# Fitting a helical minibinder to the aromatic face of a DUF1905 protein

A tryptophan on a beta strand sits at the heart of this binding site, surrounded by other aromatic rings and approached by two binder helices. It belongs to our target, a DUF1905 domain-containing protein from the Terrabacteria group.

Target sequence: MQLQVQGEIWYWRGPAPFHFVTVPLAESEMIHEIASVVTYGWGMIPAKVTLGATTVTTALWPKDGGYIVPIKKALQDRAGVTVDDVVELTLDIDA

Starting minibinder, 65 residues: SQELRILRILVDVTIDMLEESADDGSEVAAAMLKRLKKAKRQGDAAAQRKLVKEFKDYIMNNPHQ

Predicted starting complex, target first:
Amino acid sequence: MQLQVQGEIWYWRGPAPFHFVTVPLAESEMIHEIASVVTYGWGMIPAKVTLGATTVTTALWPKDGGYIVPIKKALQDRAGVTVDDVVELTLDIDA
Amino acid sequence: SQELRILRILVDVTIDMLEESADDGSEVAAAMLKRLKKAKRQGDAAAQRKLVKEFKDYIMNNPHQ
Repeated sequence: MQLQVQGEIWYWRGPAPFHFVTVPLAESEMIHEIASVVTYGWGMIPAKVTLGATTVTTALWPKDGGYIVPIKKALQDRAGVTVDDVVELTLDIDA
Repeated sequence: SQELRILRILVDVTIDMLEESADDGSEVAAAMLKRLKKAKRQGDAAAQRKLVKEFKDYIMNNPHQ
């Protein structure tokens, strides 16, 4: 399944801060539907994320009834984006 | 097996995220990274699963002050 997701890169300022994009509700529901069969990863879903010309393997994380996508710094740097930027991601979920 | 494929992906993603955070100076991330890399080298799937869950819980449930 391939989805287009638009969202702001946000930054969790805790002791081990990470960058994420929140998956909108409609797309989160589509992901939830295919992930309900078997999850070995406590609700985390393996996926490939494409931002700009770069694709990396990652996992979608369950949060607040939806999903969030980790966007590591190296991926942001290659795409010329940073925290607070609104980006468009392609998610490839092979569930 | 699908379960082993999923575990391998989640372990590798977790290592990648921990490496980024450790490179930024997180001592918590560096400690978790060492434990997870050791479990991976030893082929200890139970320890790998436990550490991935620990990382998820650490990040998702609440930041520590």

That tryptophan is W61. The binder's first helix stretches from target Y40 past T58 to K72 and K73, while its third helix lies across target W42, W61 and W12.

All structures and effects described here are computational predictions, and none has been confirmed by experiment. Each variant mutates the incumbent, the best binder so far, and replaces it only by ranking higher.

## The helices and the aromatic face

What does F to I at position 55 do? The original ring, on the third helix, rests against target F18 and W61.

Result: The ranking hardly moves, and the starting design stays. I55 has no stable contact, but binder L7 and L10 pick up target W42, which may compensate.

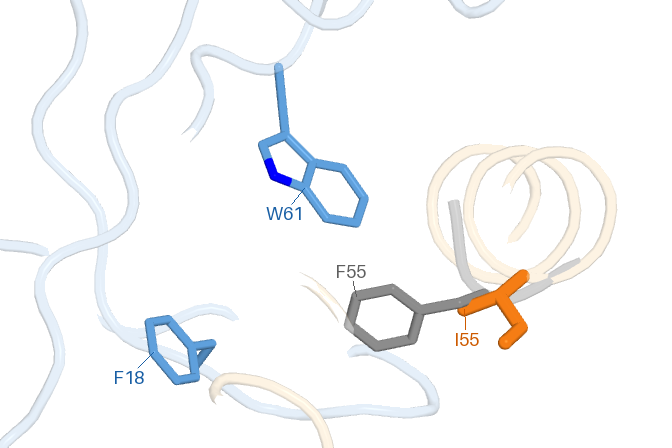
F to I at position 55 near target F18 and W61, with the old side chain gray, the new one orange and target residues blue. Only one of the repeated predictions is pictured each time, with dashes for its possible hydrogen bonds; the discussion ignores those that don't recur across predictions.

What about E to Q at position 3 with H to R at position 64? Binder E3 lies against target Y40, while H64, in the tail, only grazes target P15.

Result: The variant scores level with the incumbent and is set aside. Q3 still meets target Y40, and R64 finds no lasting partner in this pose.

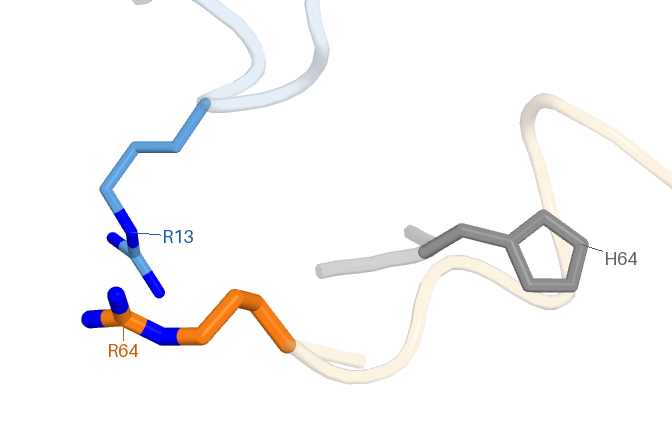
H to R at position 64 near target R13, with the old binder laid onto the new pose.

How does V to G at position 13 fare? This valine, midway along the first helix, touches target T58.

Result: The predicted effect is negative. Glycine loses that contact, and binder M60 and P63 lose target W12. Removing the side chain probably leaves a gap, and glycine's flexibility may also loosen the helix.

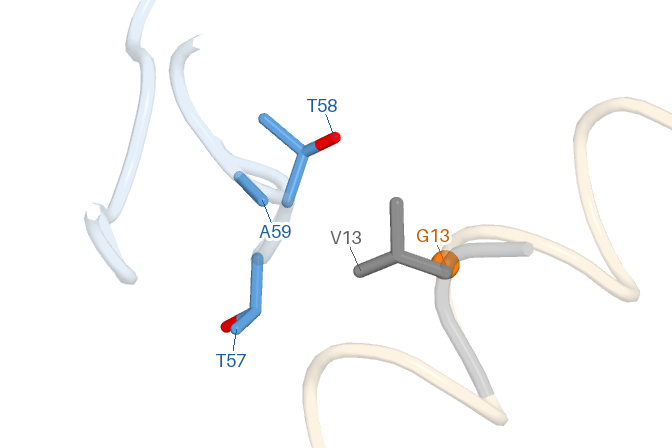
V to G at position 13, with target T57, T58 and A59.

What follows from S to L at position 21 plus K to I at position 56? Binder S21 meets target F18, and K56 stretches across target W42, M44, W61 and P62.

Result: Predicted binding is about the same, so the incumbent holds. L21 touches target A16 and F18, while I56 keeps all the lysine's partners except P62. Binder F55 and I59 lose target F18, so gains and losses may cancel.

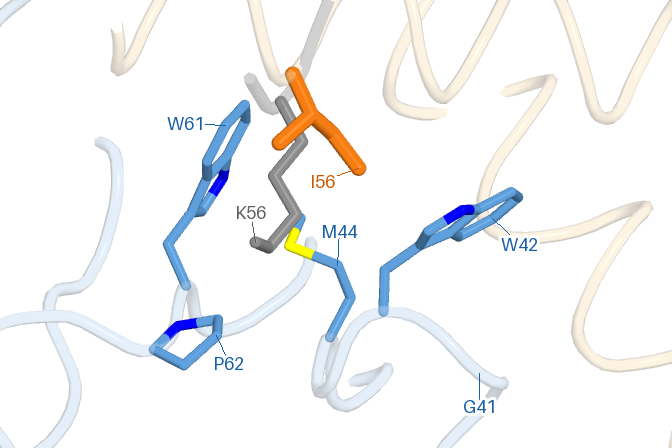
K to I at position 56 among target W42, M44, W61 and P62.

Does L to I at position 7 matter? The leucine, early in the first helix, just brushes target Y40.

Result: The effect is neutral, and leucine stays. I7 settles against target W42 while binder R49 leaves target Y40, apparently an even trade.

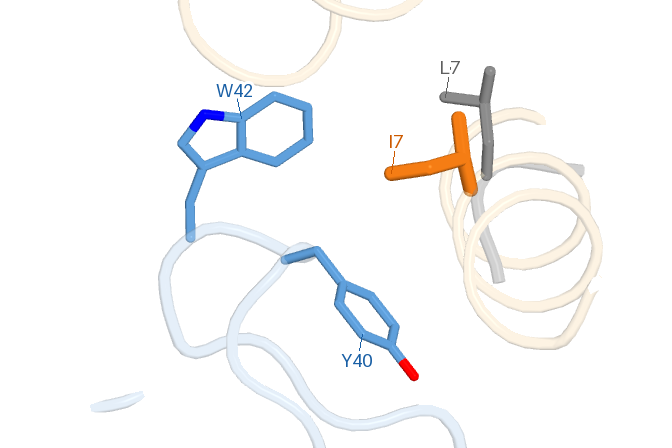
L to I at position 7 beside target Y40 and W42.

How does the third helix take K to W at position 56 and I to Y at position 59? K56 spans target W42, M44, W61 and P62, and I59 contacts target W12, F18 and W61.

Result: The pair ranks alongside the incumbent and is not kept. W56 holds only target M44 and W61. Y59 touches target W12, A16 and W61 and hydrogen bonds to the A16 backbone. The larger rings seem to redistribute contact without improving the fit.

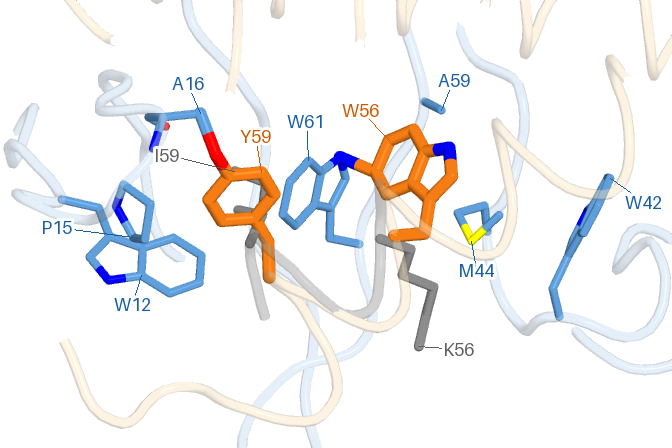
K to W at position 56 and I to Y at position 59, with target W12, A16, M44 and W61.

What happens with E to L at position 20 and F to Y at position 55? Binder E20 lies along target K72 and K73, hydrogen bonding to the K73 backbone. F55 leans on target F18 and W61.

Result: This variant ranks lower. L20 contacts target F18 instead of the lysines, and Y55 retains only target W61. Losing a hydrogen-bonding acid beside positive charges is a plausible cause, though the tyrosine may share responsibility.

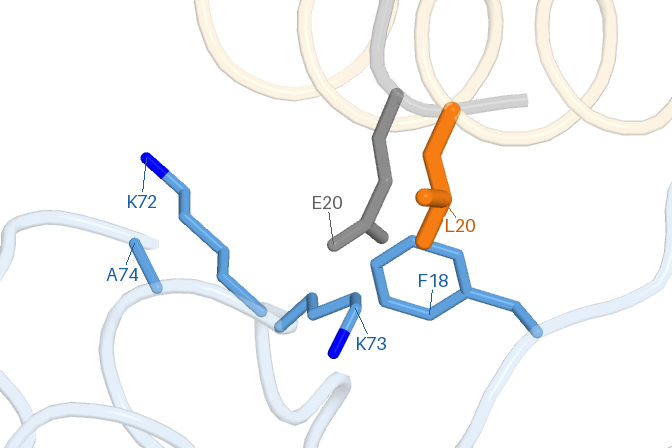
E to L at position 20 near target F18, K72 and K73.

What if L to I at position 7 accompanies I to G at position 59? L7 skims target Y40, whereas I59 sits against target W12, F18 and W61.

Result: There is no appreciable change, and the starting design remains. G59 scarcely reaches target W12, while binder I7 and L10 gain target W42. Either the side chain at 59 is dispensable here or the first helix makes up for it.

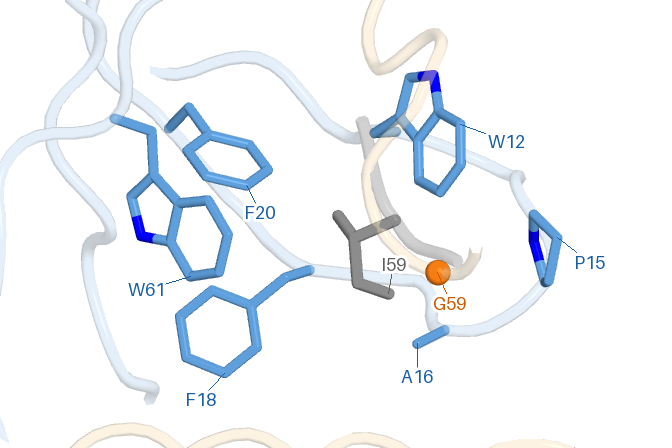
I to G at position 59, with target W12, F18 and W61.

What comes of L to F at position 10? This first-helix leucine contacts target M44.

Result: The mutation is predicted to boost binding, and F10 enters the incumbent. Its ring reaches target W42, M44, P46 and A59, probably filling a hydrophobic hollow that leucine only partly occupies. Binder Q2 also gains a hydrogen bond to target Y40.

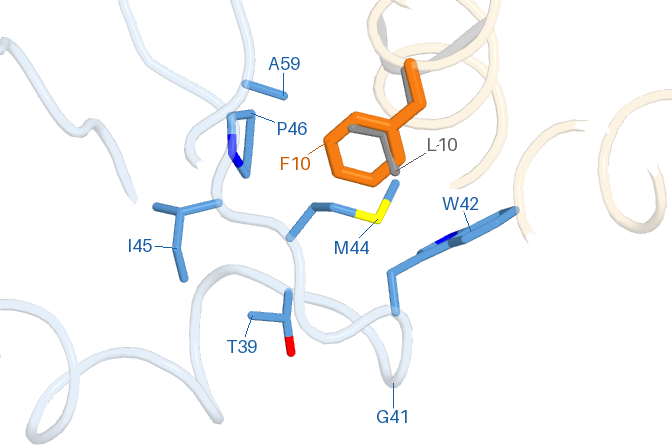
L to F at position 10 among target W42, M44, P46 and A59.

On this background, how do S to E at position 21 and K to Q at position 56 perform? S21 now touches target A16 and hydrogen bonds to the target's P17 backbone. K56 bonds to the target's W42 backbone and lies over M44 and W61.

Result: The variant scores far below the incumbent. E21 contacts target A16, P17 and F18, and Q56 keeps target M44 and W61, but both backbone hydrogen bonds vanish, as does one from binder S26 to target P15. These losses may explain the drop, which cannot be assigned to either mutation alone.

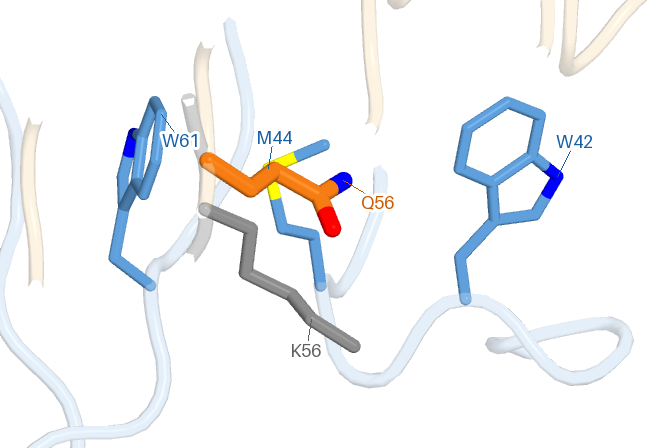
K to Q at position 56 beside target W42, M44 and W61.

What is the effect of V to W at position 13? The valine still sits against target T58.

Result: The predicted effect is strongly negative. No reliable bound arrangement emerges, so there are no new contacts to interpret. Together with the glycine variant, this suggests a snug space suited to a small side chain.

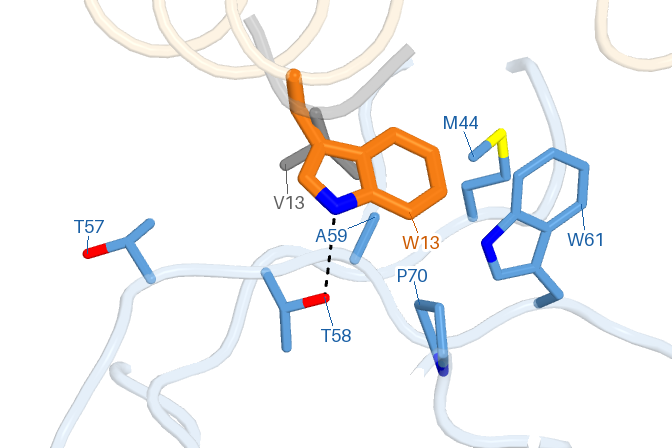
V to W at position 13, with target T58, A59, W61 and P70.

## The third helix and the tail

What do L to V at position 51 and H to R at position 64 do together? Binder L51 has no persistent target contact, and H64 now rests on target W10.

Result: The pair ranks far higher, and both mutations carry forward. R64 keeps target W10 and adds a salt bridge to target E8, while V51 stays off the interface. Arginine suits such a spot because it can lie along a ring while pairing with an acid. Its earlier neutral showing suggests that the tail must first be suitably placed, and V51 may contribute indirectly.

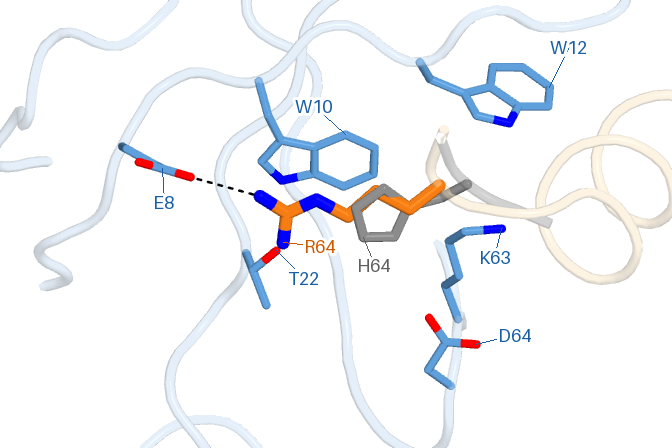
H to R at position 64 near target E8, W10 and W12.

How does F to A at position 55 turn out? In this incumbent, the phenylalanine touches target W61.

Result: It is predicted to diminish binding sharply. A55 makes no consistent contact, and binder K56 loses its hydrogen bond to the target's W42 backbone. Since isoleucine is tolerated in the starting design without a stable contact, hydrophobic bulk that supports the helices may matter more than the ring itself, although the backgrounds differ.

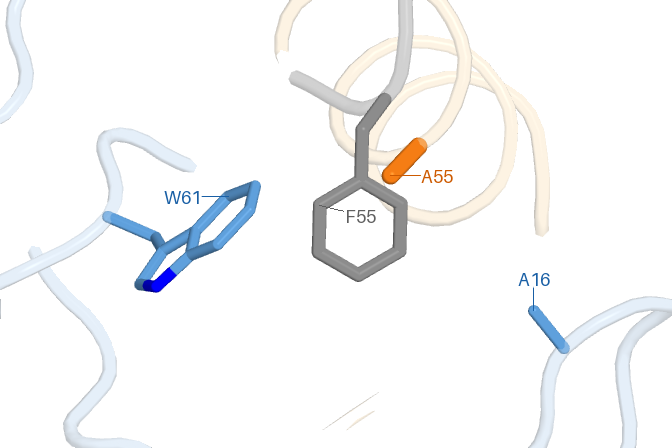
F to A at position 55, with target A16 and W61.

Where do R to F at position 64 and Q to Y at position 65 lead? R64 engages target E8 and W10, and Q65 makes a backbone hydrogen bond with target R13.

Result: The variant ranks much lower. F64 touches target W10, W12 and K63 but cannot form the salt bridge, and Y65 loses the hydrogen bond and merely grazes target Y11. Extra aromatic surface seems a poor substitute for those polar links, though the two losses cannot be separated.

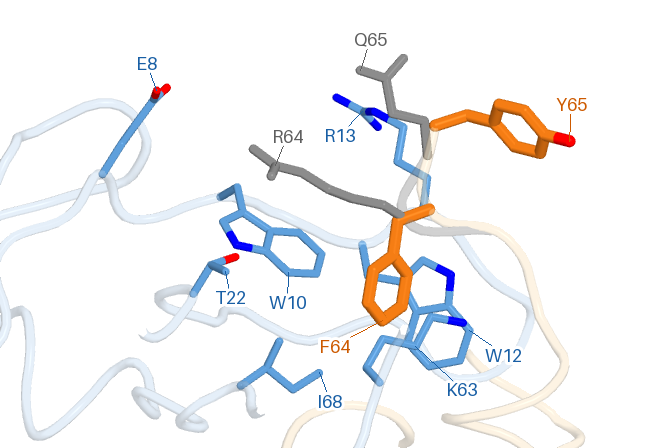
R to F at position 64 and Q to Y at position 65, with target E8, W10, W12 and R13.

What about Y to V at position 58 with N to Y at position 62? Y58 touches target P15. N62 touches target W12 and P15 and makes a backbone hydrogen bond with target K63.

Result: This variant scores above the incumbent and replaces it. V58 adds target W12 to P15, while Y62 keeps the asparagine's contacts. Moving the ring from helix to tail may improve the fit around W12, but neither mutation is tested alone.

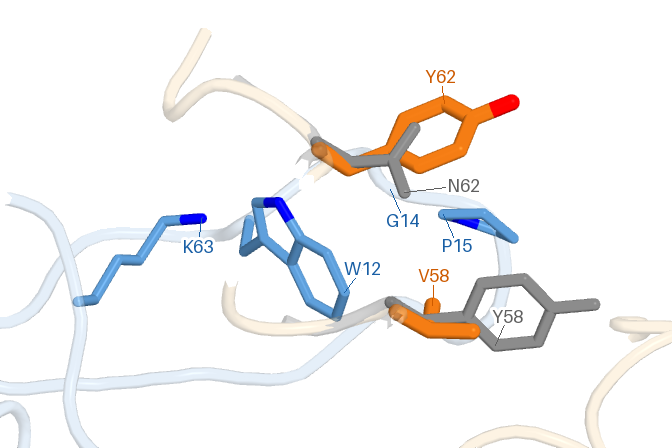
Y to V at position 58 and N to Y at position 62 around target W12, P15 and K63.

## The edge by target W42

Does E to M at position 3 with K to M at position 53 make a difference? E3 now has no regular partner, and K53 lies against target W42.

Result: The ranking is essentially unchanged, so neither is adopted. M3 stays unengaged and M53 keeps target W42, suggesting that methionine can stand in for the lysine's hydrocarbon stem.

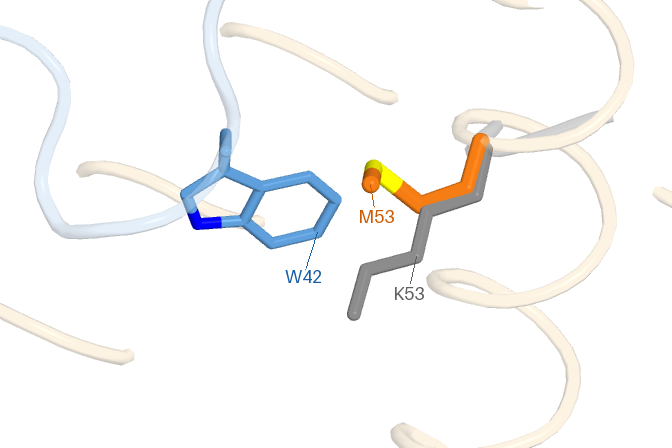
K to M at position 53 beside target W42.

## The interface as a whole

The best design ranks far above the start and has a confidently predicted interface. It carries L to F at position 10, L to V at position 51, Y to V at position 58, N to Y at position 62 and H to R at position 64.

Its sequence: SQELRILRIFVDVTIDMLEESADDGSEVAAAMLKRLKKAKRQGDAAAQRKVVKEFKDVIMNYPRQ

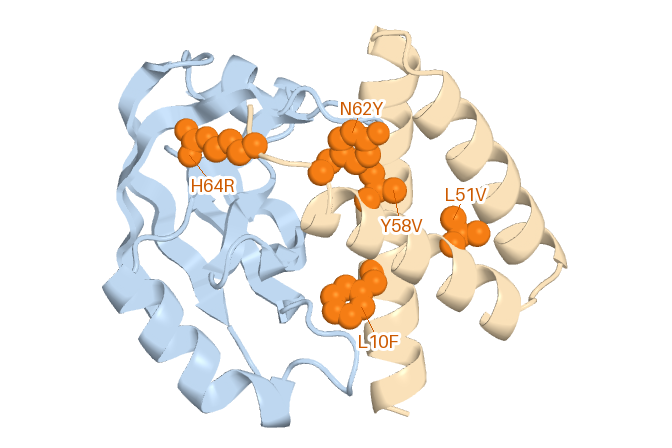
The final complex, with the target pale blue, the binder pale orange and side chains that differ from the start as orange spheres.

Along the binder's first helix, the predictions favor phenylalanine at position 10 for the hollow by target W42, M44 and P46, and a compact valine at 13 against target T58. Binder M17, never mutated, covers target F18, F20, W61 and P70. Glutamate at 20 and serine at 21 appear worth keeping for their hydrogen bonds to the target backbone, though the evidence comes from paired mutations.

In the third helix and tail, they favor hydrophobic bulk at 55, lysine at 56 where it can reach the target's W42 backbone, valine at 58 together with tyrosine at 62 around target W12, and arginine at 64 by target E8 and W10, alongside valine at 51. Positions 3, 7, 53 and 59 look tolerant in the backgrounds tried. The choices to avoid, as modelled, are glycine or tryptophan at 13, alanine at 55, and combinations that give up the interface's hydrogen bonds or the tail's salt bridge for surface contact alone.